Reshaping a minibinder against a Parasutterella M17 peptidase domain protein

Our target, an M17 family peptidase N-terminal domain-containing protein from Parasutterella, has this sequence: MKFSMVSGDVLKLECGALVVGIPAGGLTPTAEALDKASEGAVSRWIEAGDIHPCVGKVAVFRDFPGCKAERVVFVGLGKCKARDFQRVLKLGIDNAYLGKEVVLTTLEWLPDEVPEWIAEQSGFIACTALDRPKNYKTFDINWKKPKNIDLYVPDENKNIEKAYAEGVSVGVGVQMAKQYGDMRQSLHTEVYG

Our starting design is a minibinder of 63 residues: DFFAALLAFLGDDDDDNEFAIEVIGDYYYYYYYKGFSEEEILEKLKRRFPHYRFNEEAYRLLQ

Predicted complex (target, then binder):
Amino acid sequence: MKFSMVSGDVLKLECGALVVGIPAGGLTPTAEALDKASEGAVSRWIEAGDIHPCVGKVAVFRDFPGCKAERVVFVGLGKCKARDFQRVLKLGIDNAYLGKEVVLTTLEWLPDEVPEWIAEQSGFIACTALDRPKNYKTFDINWKKPKNIDLYVPDENKNIEKAYAEGVSVGVGVQMAKQYGDMRQSLHTEVYG
Amino acid sequence: DFFAALLAFLGDDDDDNEFAIEVIGDYYYYYYYKGFSEEEILEKLKRRFPHYRFNEEAYRLLQ
Repeated sequence: MKFSMVSGDVLKLECGALVVGIPAGGLTPTAEALDKASEGAVSRWIEAGDIHPCVGKVAVFRDFPGCKAERVVFVGLGKCKARDFQRVLKLGIDNAYLGKEVVLTTLEWLPDEVPEWIAEQSGFIACTALDRPKNYKTFDINWKKPKNIDLYVPDENKNIEKAYAEGVSVGVGVQMAKQYGDMRQSLHTEVYG
Repeated sequence: DFFAALLAFLGDDDDDNEFAIEVIGDYYYYYYYKGFSEEEILEKLKRRFPHYRFNEEAYRLLQ
């Protein structure tokens, strides 16, 4: 699975899933663009309760009007708190798990946060989210894994690219540590034993 | 007590975000396997997760 940057017009990105945040009070830039391109469908679905801004809520739409992504995954951001970021992003990725390119719009989700922190956490969660146990395992674990999980930036930015790559690097390091320390004892008590 | 030390990271009277605990625990073990000392790890975690309050005294007592 690969992790890279994408830029340009977010609505013209050809991908399997576009992950979009919905805050309690307004629309992110990508959510607003989708709303305009769909003649207000995002706003109407929020009003109707089909898209919900609360943390823990997700809605998946196929063939969203005016968007080249095959599906749009809307995740509730609540009050846009950094403490909620990782679980909200994991929820979005879990619902974008269809064996194609996934594009994250996470840089738009935390207006009061340092963008490099968001990018690093995006890379970490993107790397590790699909390796965490699910309560339901009725299918082949390789089914629908994305080829790419990419971070959307409006314009090229080397600092953001570096931060995203650093988050992925930490995620790989954690995966390797779990593989070599695959005893519950070495993860919970100590490595020295 | 290793879990008690990680929960001290949430020491604002609220520990209801198990996923954040897992993420910070992953970063802890990442730094641990890189060979950093316990004090270095605590400082690195505080810098990477400034949105959380660490109970440093509780953390040290559990070592």

The site is mostly helical. At one end, the target presents Arg83, Gln86, Arg87 and Lys90. In the middle are Trp117, Glu120, Gln121 and Phe124, and beyond them Val170, Val174 and Lys178, with Val191 and Tyr192 on a loop. The binder lays its second helix along this surface, with its third helix and two loops reaching toward Trp117 and Arg83. Every structure and binding outcome here is a prediction from modelling, not a measurement.

We begin with Y32M and F49Q. The binder's Tyr32, on the second helix, rests against the target's Val191 and Tyr192, while its loop residue Phe49 grazes Gln86 and Gln121. The bottom line is much poorer predicted binding. The variant cannot be placed reliably on the target. Either aromatic ring may support the interface or the binder's own fold, and we leave both in place.

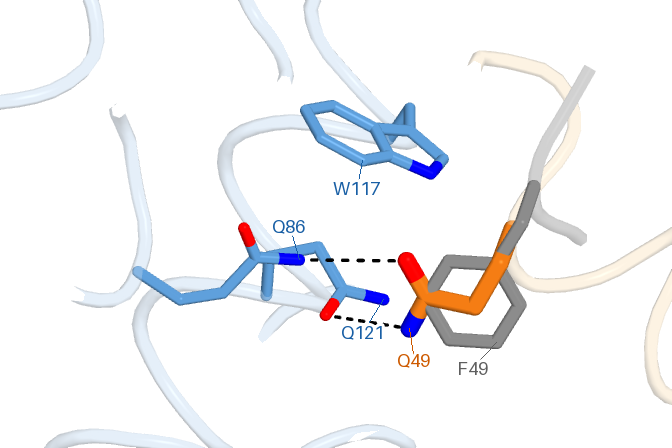
F49Q beside the target's Gln86, Trp117 and Gln121, with the old side chain gray, the new one orange and target residues blue. Each close-up shows one of several predicted models, with close polar atoms joined by dashes; some don't hold up in repeat predictions, and the text doesn't count them.

Next are D26E and Y33R, both on the second helix. The binder's Asp26 lies against the target's Phe124 and Val174 and forms salt bridges with Arg132 and Lys178; Tyr33 leans on Ala177. If we introduce these changes, predicted binding holds steady. Glu26 keeps the old partners and reaches the target's Met183, and Arg33 pairs with its Asp182. These additions bring no net gain, perhaps because exposed charges are already well satisfied by water. We keep the starting design.

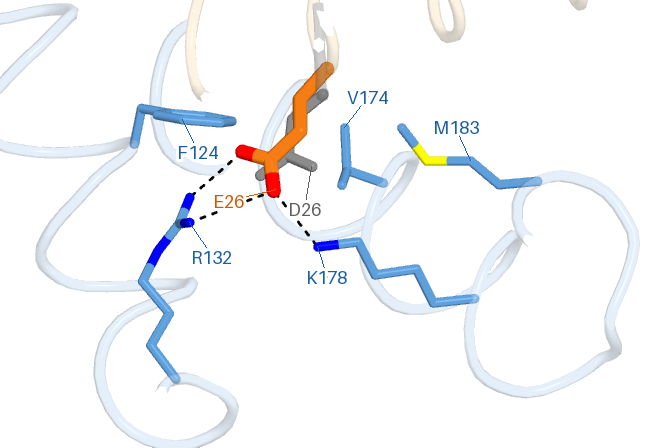
D26E among the target's Phe124, Arg132, Val174, Lys178 and Met183.

Consider F19V with R48K. The binder's Phe19, on the second helix, touches the target's Gln86, Arg87, Lys90, Ile125 and Arg132. Arg48, on the third, forms a salt bridge with Glu120 and a backbone hydrogen bond to Trp117. Relative to the start, predicted affinity is raised. Lys48 preserves those interactions, while Val19 keeps Gln86, Arg87 and Lys90 but lets go of Ile125 and Arg132. A smaller side chain may let the helix settle more comfortably, though we cannot separate the two changes. Both carry forward into the best design so far.

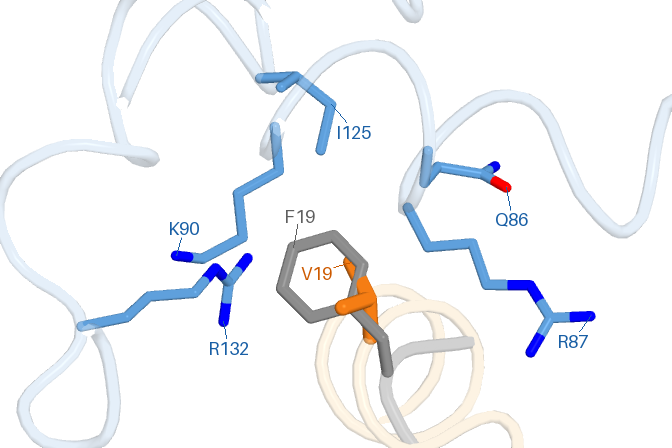
F19V with the target's Gln86, Arg87, Lys90, Ile125 and Arg132.

Now we try V19Y and Y27L. The binder's Val19 sits against the target's Gln86, Arg87 and Lys90. Tyr27, mid-helix, hydrogen bonds to Glu120 and Gln121 and contacts Phe124 and Val170. This pair is expected to weaken the complex greatly. Tyr19 keeps the same neighbours, but Leu27 only brushes Val170 and Val174. The binder shifts, its Val23 leaving Gln86 and its Asp26 leaving Phe124 and Val174. Leucine has neither a ring nor a hydroxyl, so a lost anchor is a plausible explanation, although the bulk of Tyr19 may contribute.

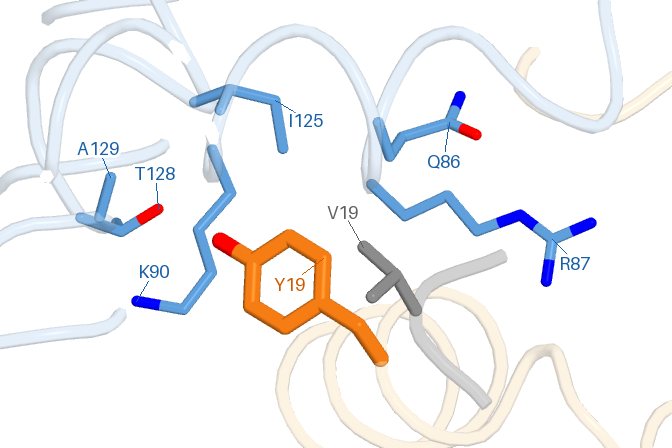
V19Y near the target's Gln86, Arg87, Lys90 and Ile125.

On the same helix come E22Y and V23I. The binder's Glu22 forms a salt bridge with the target's Arg132, and Val23 nestles against Gln86 and Phe124. Applied to this binder, the changes yield a far looser predicted complex. No dependable arrangement emerges. Tyrosine removes a charge and both replacements add bulk, which may crowd this face of the helix.

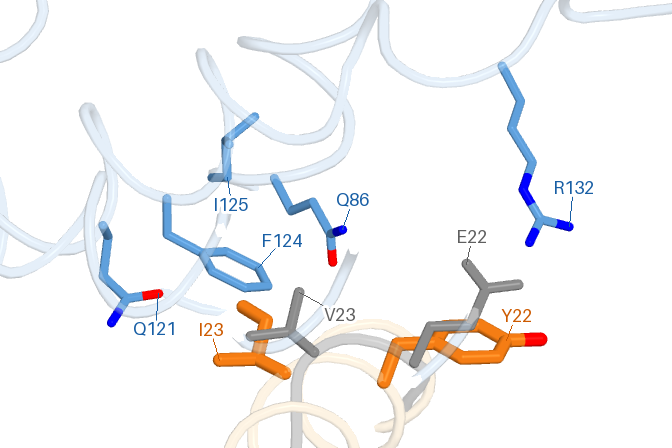
V23I and E22Y facing the target's Gln86, Phe124, Ile125 and Arg132.

The following trial combines E22Q, at that same partner of Arg132, with Y52Q, where the binder's loop tyrosine lies against the target's Arg83. This variant is predicted to perform worse than the best design so far. Gln22 merely skims Lys178, and Gln52 finds no lasting partner. The binder moves, and its Asp15 picks up a salt bridge with Arg83, apparently too little to replace the lost charge pair and ring contact.

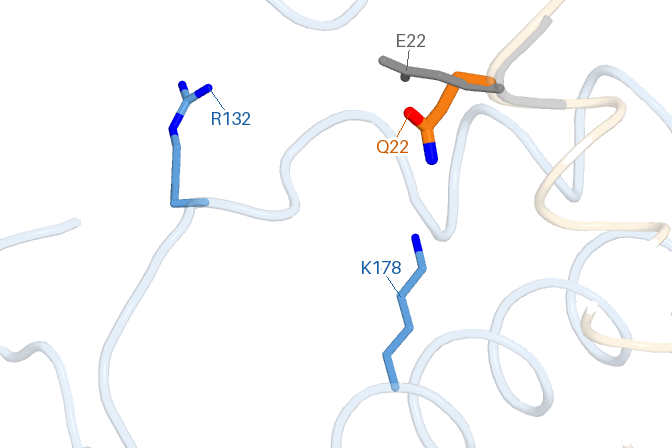
E22Q with the target's Arg132 and Lys178.

We turn to D26T and Y27V. In the best design so far, Asp26 contacts the target's Phe124 and Val174 and pairs with Lys178, while Tyr27 bridges Glu120, Gln121, Phe124 and Val170. The upshot is much poorer predicted binding. The model offers no trustworthy placement. Threonine lacks the charge, valine lacks the reach, and both branch near the backbone, which helices tend to disfavor; any of these could matter.

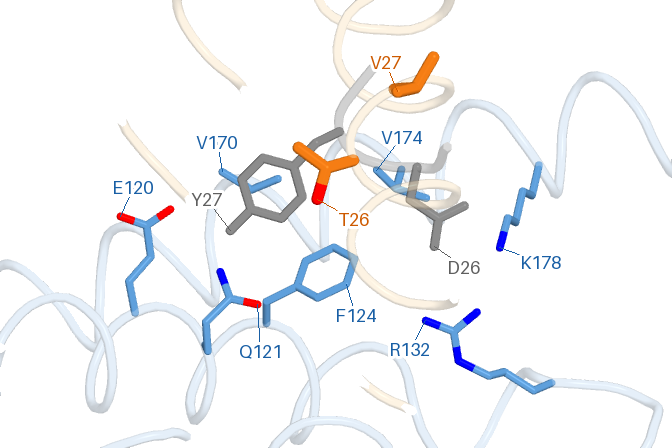
Y27V and D26T laid onto the earlier design's pose, near the target's Glu120, Gln121, Phe124, Val170 and Lys178.

Over on the first helix we have L7K and F9A. Neither Leu7 nor Phe9 keeps in contact with the target. If we introduce these changes, we see tighter predicted binding. The new residues do not engage the target either, but the binder repositions, and its His51 gains a backbone hydrogen bond to the target's Arg83, a bond the starting design also had. The effect is presumably indirect, perhaps through how the binder's helices fit together. Both changes join the best design so far.

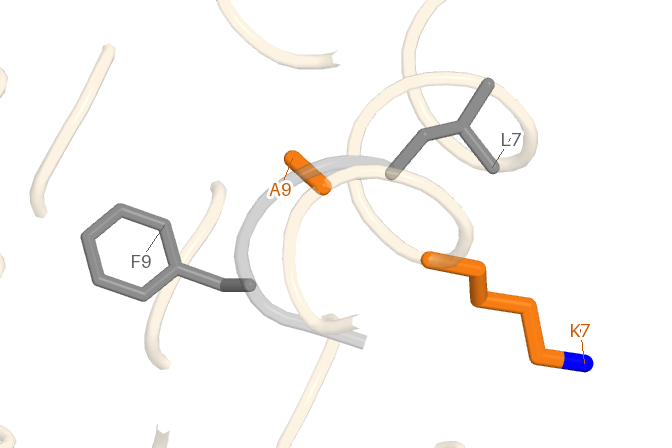
L7K and F9A, with the old binder laid onto the new pose and no target residue close enough to draw.

Take I21V and Y29I, at second-helix positions with no regular target partner. Relative to the best design so far, predicted affinity is neither raised nor lowered. The binder shifts, Val21 stays clear of the target, and Ile29 lightly touches its Ala177 and Lys178. These positions seem to tolerate the swaps, and we adopt neither.

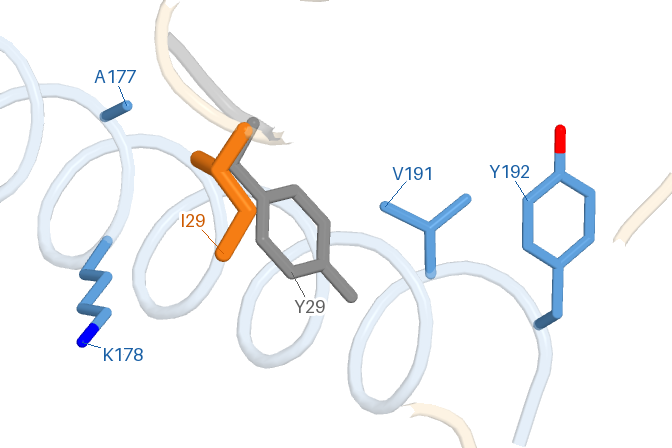
Y29I near the target's Ala177, Lys178, Val191 and Tyr192.

Then come K7F and D26F. The binder's Lys7 is away from the target, while Asp26 meets Phe124, Val174 and Lys178. Together, the changes are expected to weaken the complex substantially. Phe7 makes no lasting contact, and Phe26 touches the same target residues but cannot form the salt bridge. As the binder shifts, its Tyr52 gains a hydrogen bond to Gln86 and His51 loses its bond to Arg83. Since Glu26 was tolerated, negative charge probably matters here, though Phe7 may also disturb the binder.

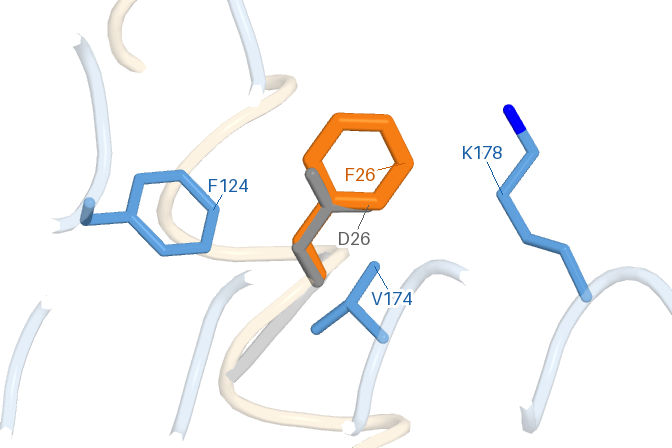
D26F against the target's Phe124, Val174 and Lys178.

Here are V19F and V23K. The binder's Val19 contacts the target's Gln86, Arg87 and Lys90, and Val23 contacts Gln86 and Phe124. These changes yield a binder predicted to hold the target far more loosely. It settles into no convincing position. The starting design accommodated Phe19, so suspicion falls more on Lys23, which would push a long, charged side chain toward Phe124.

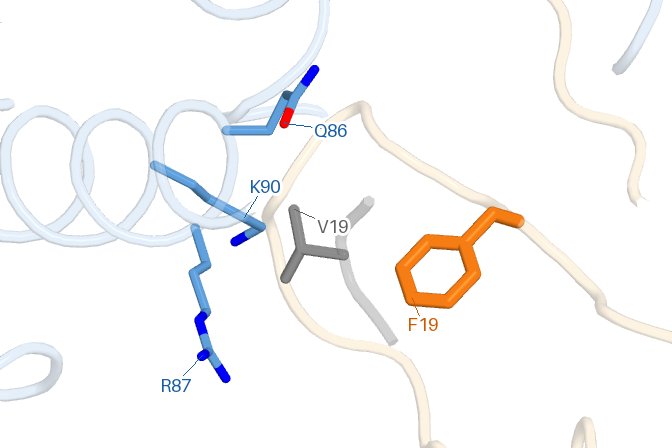
V19F laid onto the earlier design's pose, beside the target's Gln86, Arg87 and Lys90.

In the loops, we try N17D and Y52F. The binder's Asn17 hydrogen bonds to the backbone of the target's Arg83 and rests on Arg87, while Tyr52 lies against Arg83. Against the target, this variant is predicted to do worse than the best design so far. Phe52 retains its contact. Asp17 trades the hydrogen bond for a salt bridge with Arg83, but sits close to the target's Asp84. That repulsion may outweigh the new pairing, although the missing hydroxyl at 52 could count too.

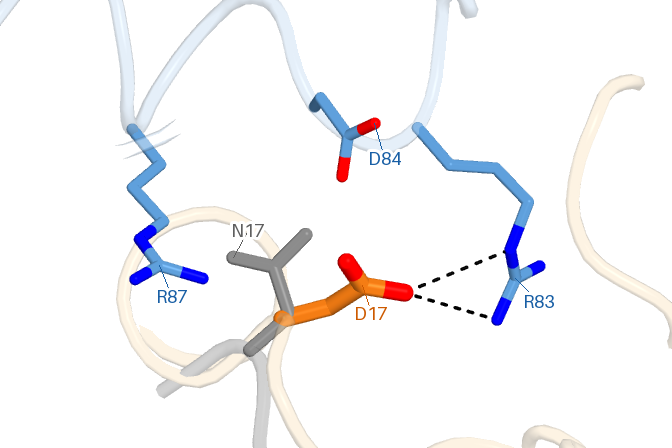
N17D among the target's Arg83, Asp84 and Arg87.

Another pair is F2I and H51R. The binder's Phe2, on the first helix, just reaches the target's Tyr192. His51 fits against Ala82 and Trp117 and hydrogen bonds to Glu113 and, through the backbone, Arg83. The bottom line is far poorer predicted binding. The complex cannot be modelled with confidence. Arginine may be too long for the histidine's niche and would bring positive charge near Arg83, though Ile2 is not cleared.

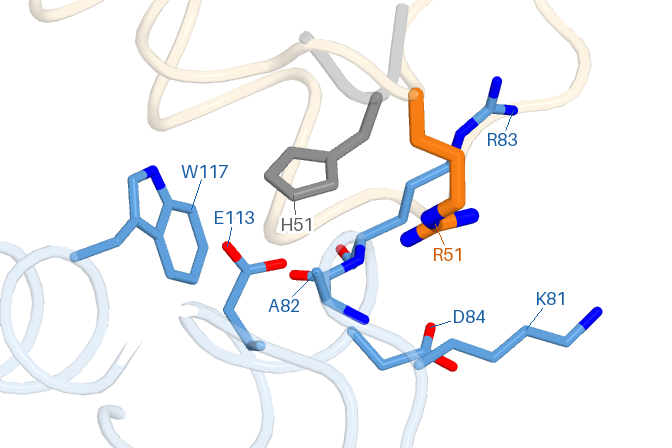
H51R laid onto the earlier design's pose, near the target's Ala82, Arg83, Glu113 and Trp117.

We move to Y33Q and Y52R. The binder's Tyr33 by now has no steady partner, and Tyr52 still leans on the target's Arg83. If we introduce these changes, predicted binding loosens. Gln33 grazes Ala177, Arg52 fails to hold a contact, and His51 loses its bond to Arg83. A flat ring can lie along an arginine side chain, whereas another arginine may be repelled.

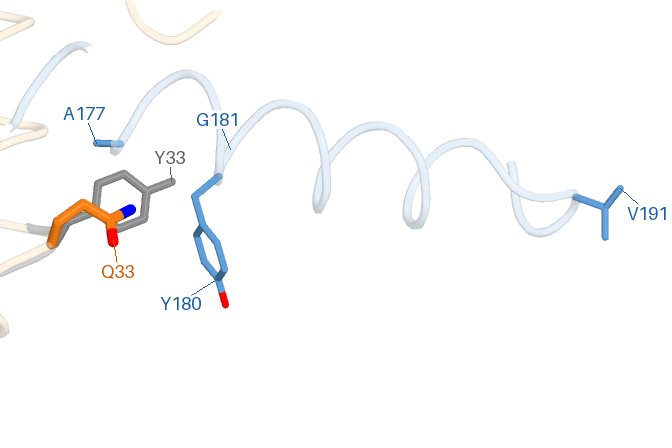
Y33Q near the target's Ala177, Tyr180, Gly181 and Val191.

Consider N17R with L62E. The binder's Asn17 engages the target's Arg83 and Arg87, while Leu62, on the fourth helix, is off the interface. Compared with the best design so far, predicted affinity is sharply lowered. No reliable binding geometry appears. Arg17 would crowd positive charge beside two arginines, and Glu62 might unsettle the binder's fold.

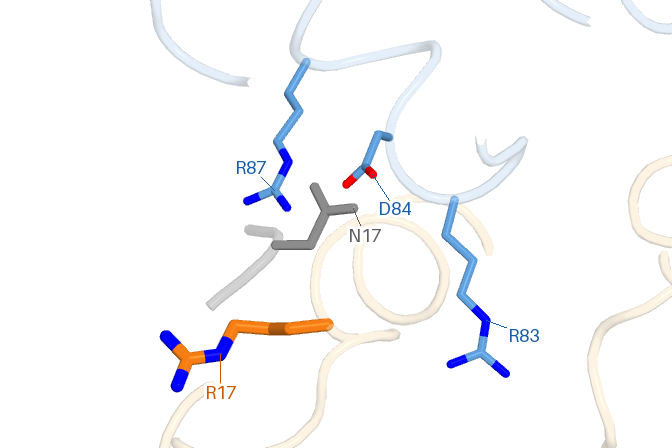
N17R laid onto the earlier design's pose, beside the target's Arg83, Asp84 and Arg87.

Now take D13E and Y52L. Both loop residues meet the target's Arg83, Asp13 through a salt bridge and Tyr52 through its side-chain packing. The pair is expected to weaken the complex severely. Neither replacement holds on to the target. The binder shifts, bringing its Asp14 against Arg83 and its Phe49 against Trp117, while His51 loses its bond to Arg83. Keeping charge and hydrophobicity appears insufficient; length and shape probably matter too.

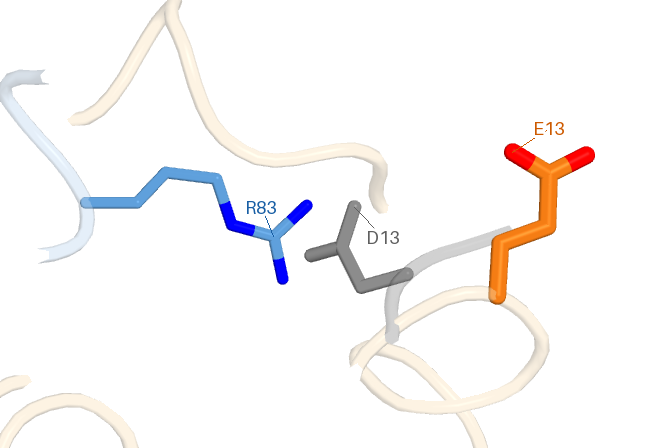
D13E with the target's Arg83.

The best design overall carries L7K, F9A, F19V and R48K, is modelled with a confident interface, and is predicted to bind far better than the start: DFFAALKAALGDDDDDNEVAIEVIGDYYYYYYYKGFSEEEILEKLKRKFPHYRFNEEAYRLLQ

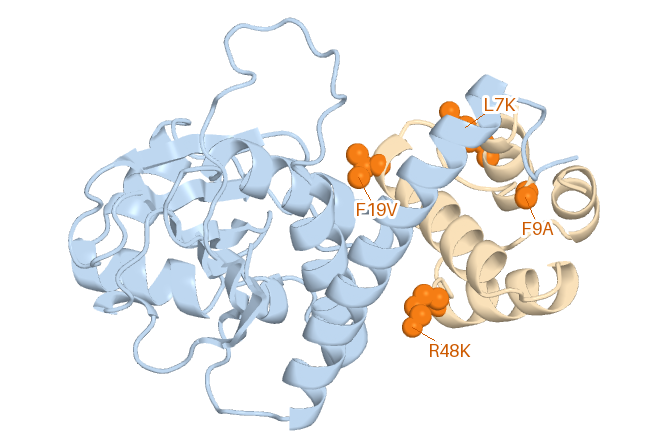
The whole final complex, with the target pale blue, the binder pale orange and side chains that differ from the start as orange spheres.

So what does this target want? Because the changes came in pairs, each preference is an inference. Along the binder's second helix, the predictions favor compact valines at 19 and 23 against the target's Gln86, an acidic residue at 26 for Lys178, and tyrosine at 27 to cover Phe124 while hydrogen bonding to Glu120 and Gln121. Tyr30 and Tyr32 extend the contact to the target's Val170 and Val191, and a positive side chain at 48 pairs with its Glu120.

Around the target's Arg83, the predictions favor the binder's Asp13, neutral Asn17, His51 and Tyr52. They also favor keeping Glu22 and Phe49, and taking Lys7 with Ala9 away from the interface. They argue against positive charge near Arg83, negative charge beside Asp84, a larger or charged residue at 23, and giving up either the acid at 26 or the tyrosine at 27.